Interviewer: What surface does this antibody Fv cover on human lymphocyte antigen 86? These are the starting sequences.

Target: GGGGKAWPTHVVCSDSGLEVLYQSCDPLQDFGFSVEKCSKQLKSNINIRFGIILREDIKELFLDLALMSQGSSVLNFSYPICEAALPKFSFCGRRKGEQIYYAGPVNNPEFTIPQGEYQVLLELYTEKRSTVACANATIMCS

Binder: VH: QVQLVQSGAEVKKPGASVKVSCKAFGYTFTLYFMHWVRQAPGQGLEWVGWIKINSGRTRYAQKFQGRVTMTRDTSISTAYMELSRLRSDDTAVYYCARELKVGIYALGSWGQGTMVTVSS VL: DIQMTQSPSSVSASVGDRVTIACQASQYIDLRLNWYQQRPGKAPQLLIYAASYLHSGVPSRFSGSGSGTDFTLTINSLQPEDFATYYCQQYDDIPWTFGGGTKLEIK

Modelled complex:
Amino acid sequence: GGGGKAWPTHVVCSDSGLEVLYQSCDPLQDFGFSVEKCSKQLKSNINIRFGIILREDIKELFLDLALMSQGSSVLNFSYPICEAALPKFSFCGRRKGEQIYYAGPVNNPEFTIPQGEYQVLLELYTEKRSTVACANATIMCS
Amino acid sequence: QVQLVQSGAEVKKPGASVKVSCKAFGYTFTLYFMHWVRQAPGQGLEWVGWIKINSGRTRYAQKFQGRVTMTRDTSISTAYMELSRLRSDDTAVYYCARELKVGIYALGSWGQGTMVTVSS
Amino acid sequence: DIQMTQSPSSVSASVGDRVTIACQASQYIDLRLNWYQQRPGKAPQLLIYAASYLHSGVPSRFSGSGSGTDFTLTINSLQPEDFATYYCQQYDDIPWTFGGGTKLEIK
């Protein structure tokens, strides 16, 4: 087996003055993601859908997110999603080969997206430095 | 361009500690993991551990657990590796190395190496 | 720990030759393998990541193949600057581990 081509760019939002696109940056797999409503005026606790096949067990799982504007990092965020002793989501503790599908809210505040172009680098990774999901996203808000 | 510049060679006695620095240039320091890899004279490469720069989260190879501490100072874009209770078999060149890109787990940029010599 | 076994440990070859270096993992690692080149007195440099992806700036005469446990680095039309030691490295589990290296001597 050789390496594959780059993963396709997926559209999350494409109207109402908000364009959100993403592409997997994990050379081993793609993944699915969507939001229920696309709005520049982001409501609290928005509903998402997320789907991926695990290539690793999930004992600990961390989310790193970097928001970039004009090539510079504006915000860096790191959050433990799964901790071995504290199951926060139903998918925590799942094993290699299992499918994760999450449909439900995330814990976000109300927020109005300012006009502009943003890049988001997002990575979910385990304690072994194995990627569960990796995304390069572009947000264009006009 | 990415550049990692390490501190100079160190000579230490058994039982001492050493702290090697790695100053980063040419990229957003907080976006990446930094790894430390060592190479004893005439030997192959040995992974010591990683630090995620923005959070400070670390993982170490089990053989170094309890003796190694990896830290960083984001205000000066510098990563550190401290190894304590040194023994003669810790004599090696110690490299810092940055992952190639977010999501790509290959060591794309390396420092020049720091020779640490442990002798009585 | 995942053990990485490289063969051969050394090889002599002439400019223009094709050289193949093998790397075997002690357990299944999917495509989670990188290759590095180290010239004498220098830090290692990345050649190939994820078994077969050529790093930017690396000449096309280098290629990688394999999956699971058996991997190969191939250098087509060997050049004088290819005199170096080559290492495979897995990232499937911590500690990340390297092969013992293959020293390429150009004759």

Designer: It covers strands bearing E60, F62, D64, E123 and Y125, and loops bearing P27, L28, R55, K128 and R129. Target residues have no prefix, while H: and L: mark the binder's heavy and light chains, each numbered sequentially. All structures and binding outcomes here are predictions, with no measurements behind them.

Interviewer: What does H:T30Y do to affinity?

Designer: It reduces predicted affinity. The CDR-H1 threonine hydrogen-bonds to N76. Tyrosine cannot be placed reliably, so losing that bond is only a possible explanation. We keep the parent sequence, meaning the best design so far, until a variant beats it.

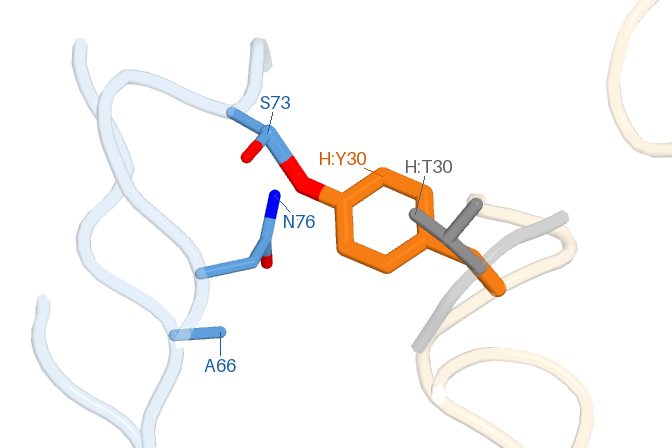
H:T30Y near A66, S73 and N76, with the old side chain gray, the new one orange and target residues blue. The close-ups each come from a single predicted structure, whose polar contacts are dashed; the text counts only contacts that most of the models share.

Interviewer: Does H:V102I raise, lower or preserve binding?

Designer: It preserves predicted binding. This CDR-H3 valine rests against E123. An extra methyl group seems tolerated, though its position is uncertain.

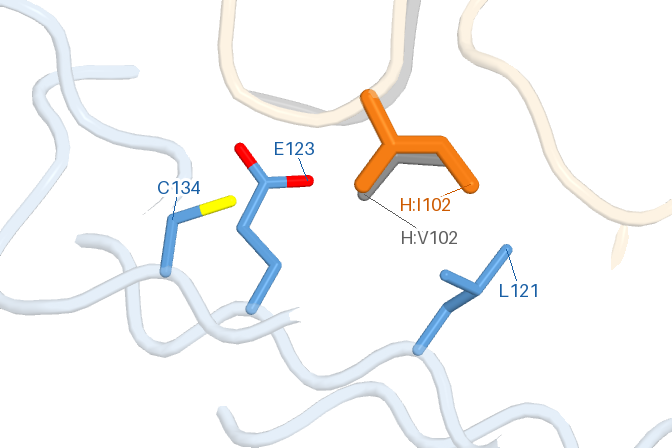
H:V102I near L121, E123 and C134.

Interviewer: Claim: L:L31G binds better than the parent sequence. Agree or disagree?

Designer: Disagree; it is predicted to be about equal. The CDR-L1 leucine touches target L28. The glycine's placement is unclear, but the result suggests that this hydrophobic contact is dispensable.

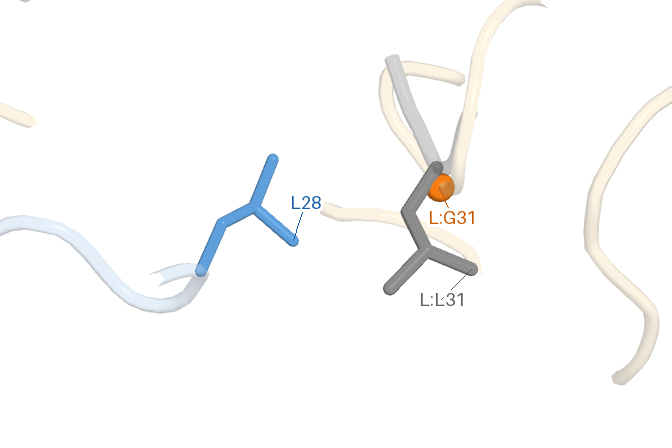
L:L31G near target L28.

Interviewer: Is binding lost with H:E99Y?

Designer: No, predicted binding improves, and this becomes the parent sequence. In CDR-H3, a salt bridge to R129 gives way to a hydrogen bond, and L:Y53 gains a hydrogen bond to the P27 backbone. Either could contribute.

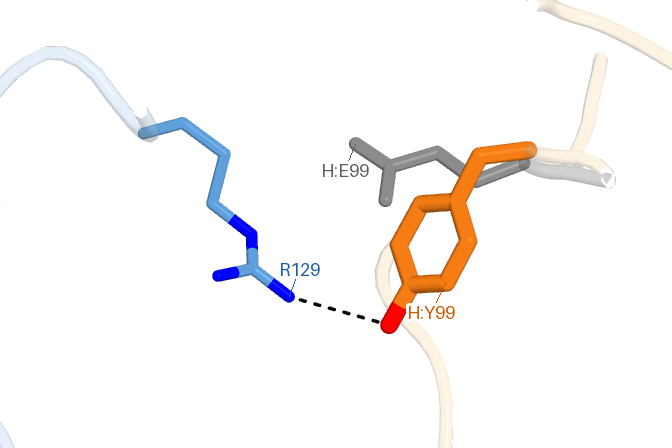
H:E99Y beside R129.

Interviewer: Would switching to H:Y99D improve our hit?

Designer: No, it is a predicted setback. Aspartate replaces the hydrogen bond to R129 with a salt bridge, while light-chain contacts with L28 and G4 disappear. Reaching R129 with such a short side chain may shift the binder unfavorably.

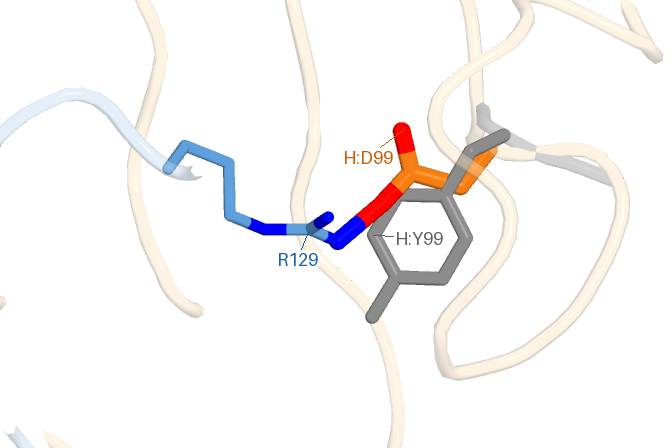
H:Y99D beside R129.

Interviewer: Is H:R59N worse than the parent sequence?

Designer: No, it is computed to be equivalent. The CDR-H2 arginine forms a salt bridge with E60 and a hydrogen bond to the E127 backbone, whereas asparagine holds no lasting contact. New contacts elsewhere, with G71, L121 and G2, may compensate.

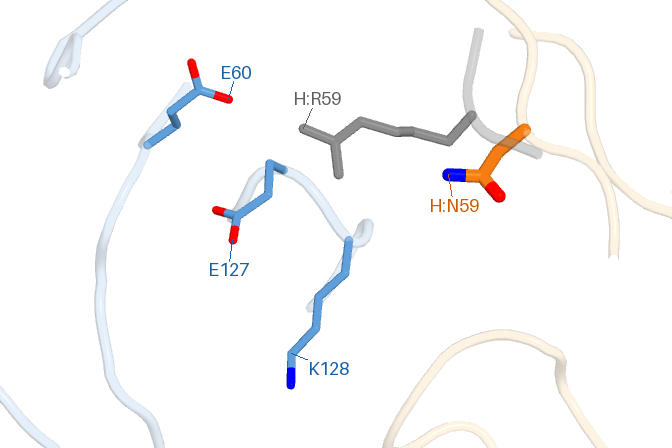
H:R59N near E60, E127 and K128.

Interviewer: What does L:D93W do to affinity?

Designer: It sharply reduces predicted affinity. The CDR-L3 aspartate lies against K128 and pairs with its charge. Tryptophan has no dependable modelled position, but exchanging a small acid for a bulky neutral ring plausibly spoils that fit.

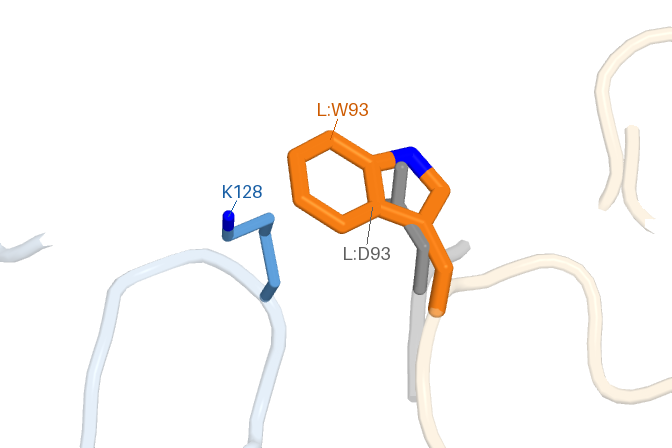
L:D93W beside K128.

Interviewer: Does H:W50Y raise, lower or preserve binding?

Designer: It preserves modelled binding. Both rings lie against R129 from CDR-H2, so the smaller aromatic seems sufficient. Tryptophan stays in the parent sequence.

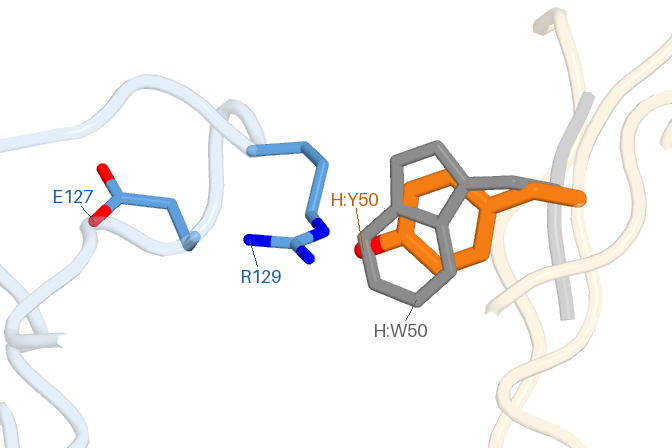
H:W50Y near E127 and R129.

Interviewer: Claim: H:G103N makes a better binder. Agree or disagree?

Designer: Disagree; it is predicted to bind far worse. This CDR-H3 glycine grazes C25, D26, P27, E123, T131 and C134. Asparagine cannot be positioned with confidence, and such close surroundings may leave no room for it.

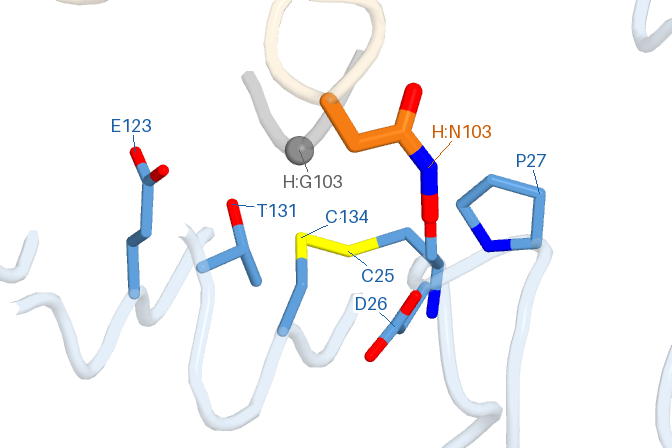
H:G103N among C25, D26, P27, E123, T131 and C134.

Interviewer: Is binding lost with H:Y105Q?

Designer: No, a gain is predicted, and it joins H:E99Y in the parent sequence. The CDR-H3 tyrosine hydrogen-bonds to E123 and R129 and presses against both, as well as T131. Glutamine keeps only the packing against R129. A slimmer, flexible polar group may fit more easily, but the contacts do not explain the gain.

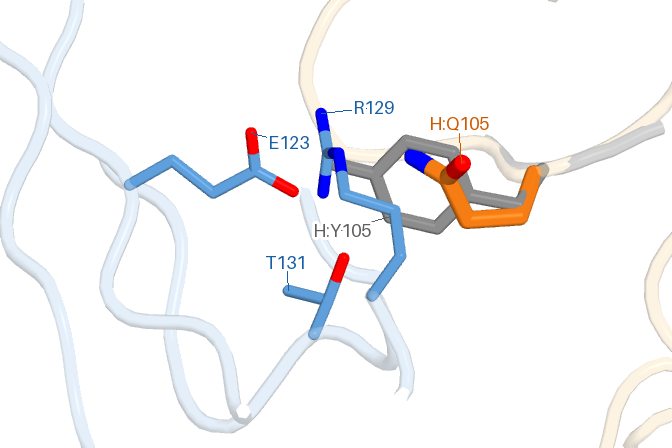
H:Y105Q near E123, R129 and T131.

Interviewer: Would adopting L:L31E improve our hit?

Designer: No, the prediction is a setback. Glutamate keeps the contact with target L28 and adds a salt bridge to R55. However, L:R32 now also sits near R55, and repulsion between the arginines may offset the new pairing.

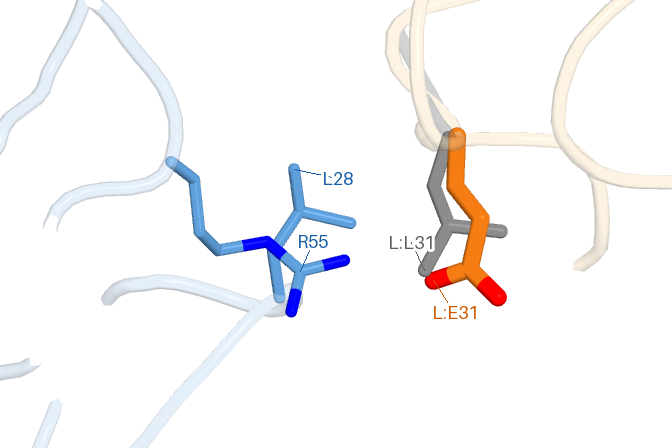
L:L31E near target L28 and R55.

Interviewer: Is H:T28D a worse binder than the parent sequence?

Designer: No, it is predicted to be equivalent. The CDR-H1 threonine touches S73 and hydrogen-bonds to its backbone. Aspartate keeps that bond and exchanges the packing for a bond to the serine side chain, apparently an even trade.

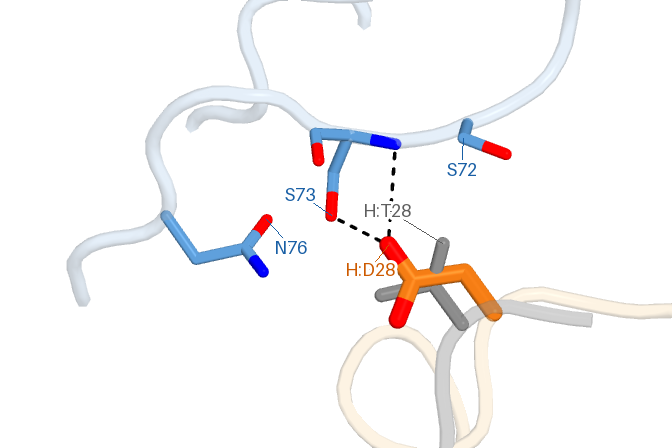
H:T28D near S72, S73 and N76.

Interviewer: What does H:V102I do in the current parent sequence?

Designer: It again leaves predicted affinity alone. Valine touches L121 and E123, and isoleucine only E123. New hydrogen bonds from H:Q105 to the R129 and S130 backbones may balance contacts lost with L121, S73 and P27.

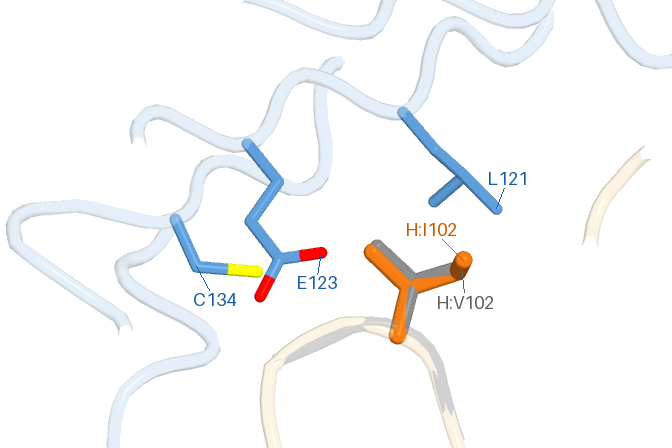
H:V102I beside L121, E123 and C134.

Interviewer: Does H:F33D raise, lower or preserve binding?

Designer: It lowers computed binding. The CDR-H1 phenylalanine nestles against Y125 and R129. Aspartate forms a salt bridge with R129 but gives up that packing, and H:Y99 loses its hydrogen bond to R129. The ring's broad surface seems more useful here than an opposite charge.

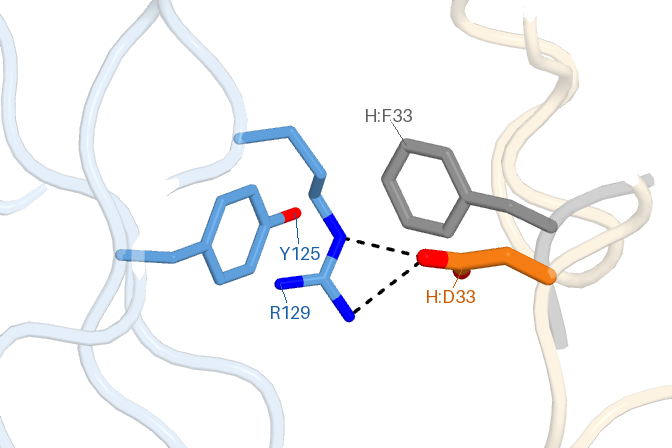
H:F33D near Y125 and R129.

Interviewer: Claim: H:T28N beats the parent sequence. Agree or disagree?

Designer: Disagree; the two are predicted to be about equal. Asparagine bonds to the S73 side chain, where threonine bonds to the backbone. Small polar residues appear interchangeable here.

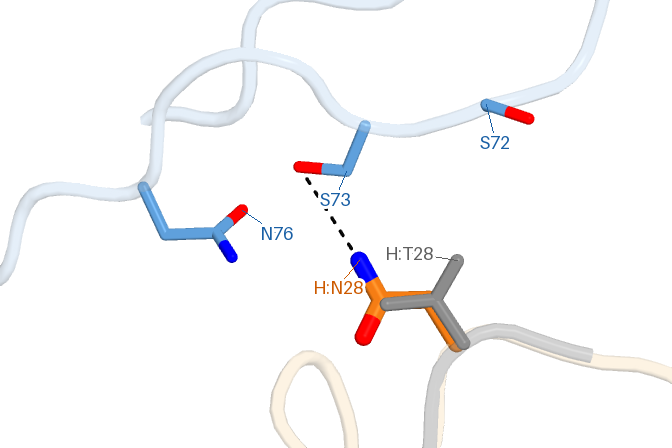
H:T28N near S72, S73 and N76.

Interviewer: Is binding lost with H:L31Y, on the heavy chain?

Designer: Yes, predicted binding falls steeply. This CDR-H1 leucine makes a hydrophobic contact with M68. The larger, rigid tyrosine may not fit, though its placement is too uncertain to show a clash.

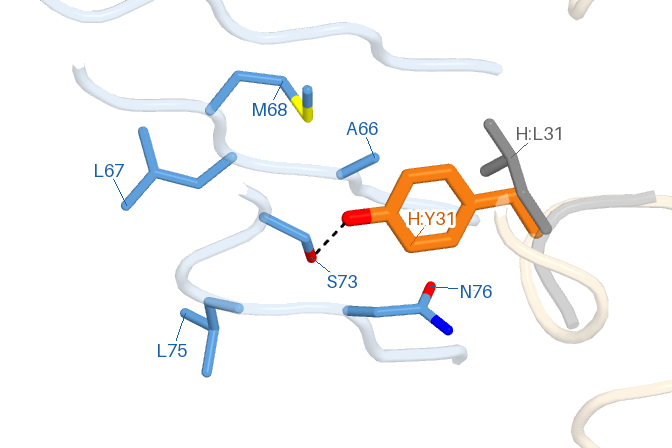
H:L31Y near A66, M68, S73 and N76.

Interviewer: Would switching to H:T28H/H:W50Q improve our hit?

Designer: No, it is a computed setback. Histidine leaves S73 to touch M68 and hydrogen-bond to the G71 backbone. Glutamine, like tryptophan, lies against R129, but the H:Y99 bond to R129 disappears, along with salt bridges to E60 and K128. Neither substitution appears alone, so neither can take the blame.

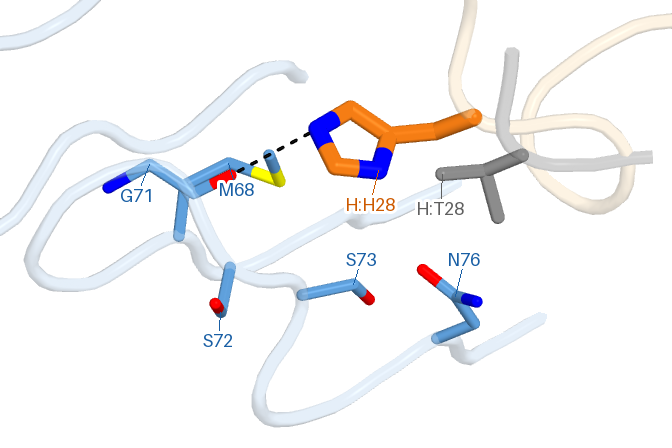
H:T28H near M68, G71 and S73.

Interviewer: Is H:V102S worse than the parent sequence?

Designer: No, modelled binding is equivalent. Serine only brushes L121, E123 and nearby cysteines, which suggests that valine's closer packing contributes little.

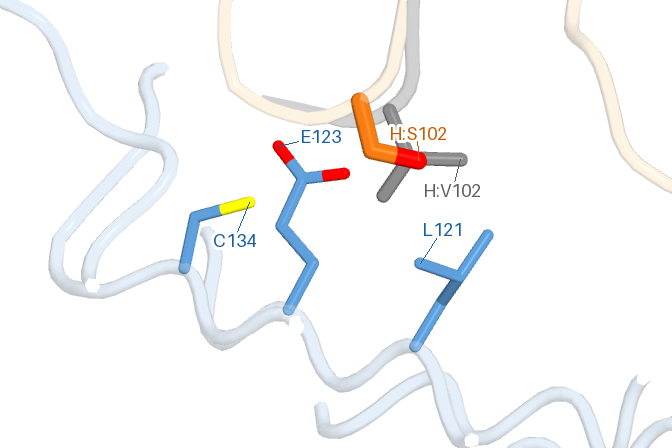
H:V102S near L121, E123 and C134.

Interviewer: What does H:Y99E/L:L31E do to affinity?

Designer: It raises predicted affinity, and both substitutions are kept. H:E99 replaces tyrosine's hydrogen bond with packing and a salt bridge to R129. L:E31 trades contact with target L28 for a salt bridge to R55. Yet L:L31E alone is unfavorable, and tyrosine beats glutamate at H:99 in the starting sequence. These acids therefore seem to depend on context, perhaps on each other or on H:Q105.

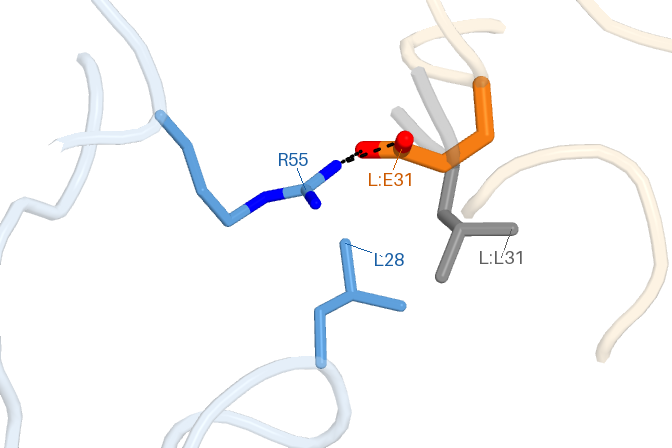
L:L31E beside target L28 and R55.

Interviewer: Which design is best overall?

Designer: That variant, which is predicted to bind far better than the start and has a confidently modelled interface. Since H:99 is glutamate again, its net substitutions are H:Y105Q/L:L31E.

Final sequence: VH: QVQLVQSGAEVKKPGASVKVSCKAFGYTFTLYFMHWVRQAPGQGLEWVGWIKINSGRTRYAQKFQGRVTMTRDTSISTAYMELSRLRSDDTAVYYCARELKVGIQALGSWGQGTMVTVSS VL: DIQMTQSPSSVSASVGDRVTIACQASQYIDERLNWYQQRPGKAPQLLIYAASYLHSGVPSRFSGSGSGTDFTLTINSLQPEDFATYYCQQYDDIPWTFGGGTKLEIK

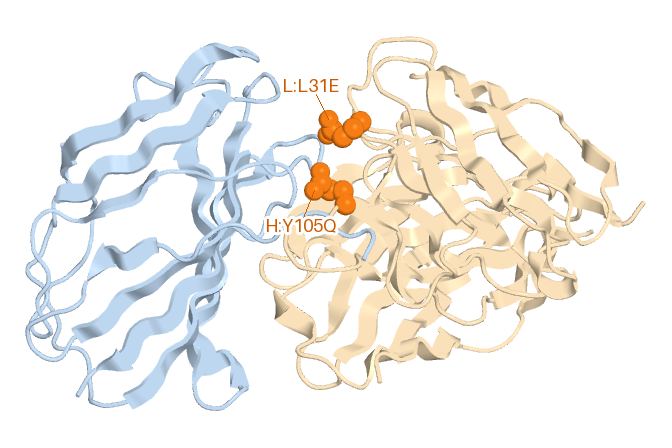
The final complex, with the target pale blue, the binder pale orange and side chains that differ from the start as orange spheres.

Interviewer: What does this target want from a binder?

Designer: The predictions favor surrounding R129 with aromatic rings at H:33, H:50 and L:96, plus glutamine at H:105. In that setting they favor glutamates together at H:99 and L:31, facing R129 and R55. They also favor keeping glycine at H:103, leucine at H:31 against M68, threonine at H:30, and aspartate at L:93 beside K128.

There is more freedom at H:28, which accepts small polar residues, at H:102, which accepts valine, isoleucine or serine, and at H:59, which tolerates asparagine. The predictions argue against large aromatics at H:30, H:31 and L:93, and against crowding H:103. They also discourage aspartate at H:33 or H:99, where a salt bridge to R129 does not appear to make up for the ring it replaces.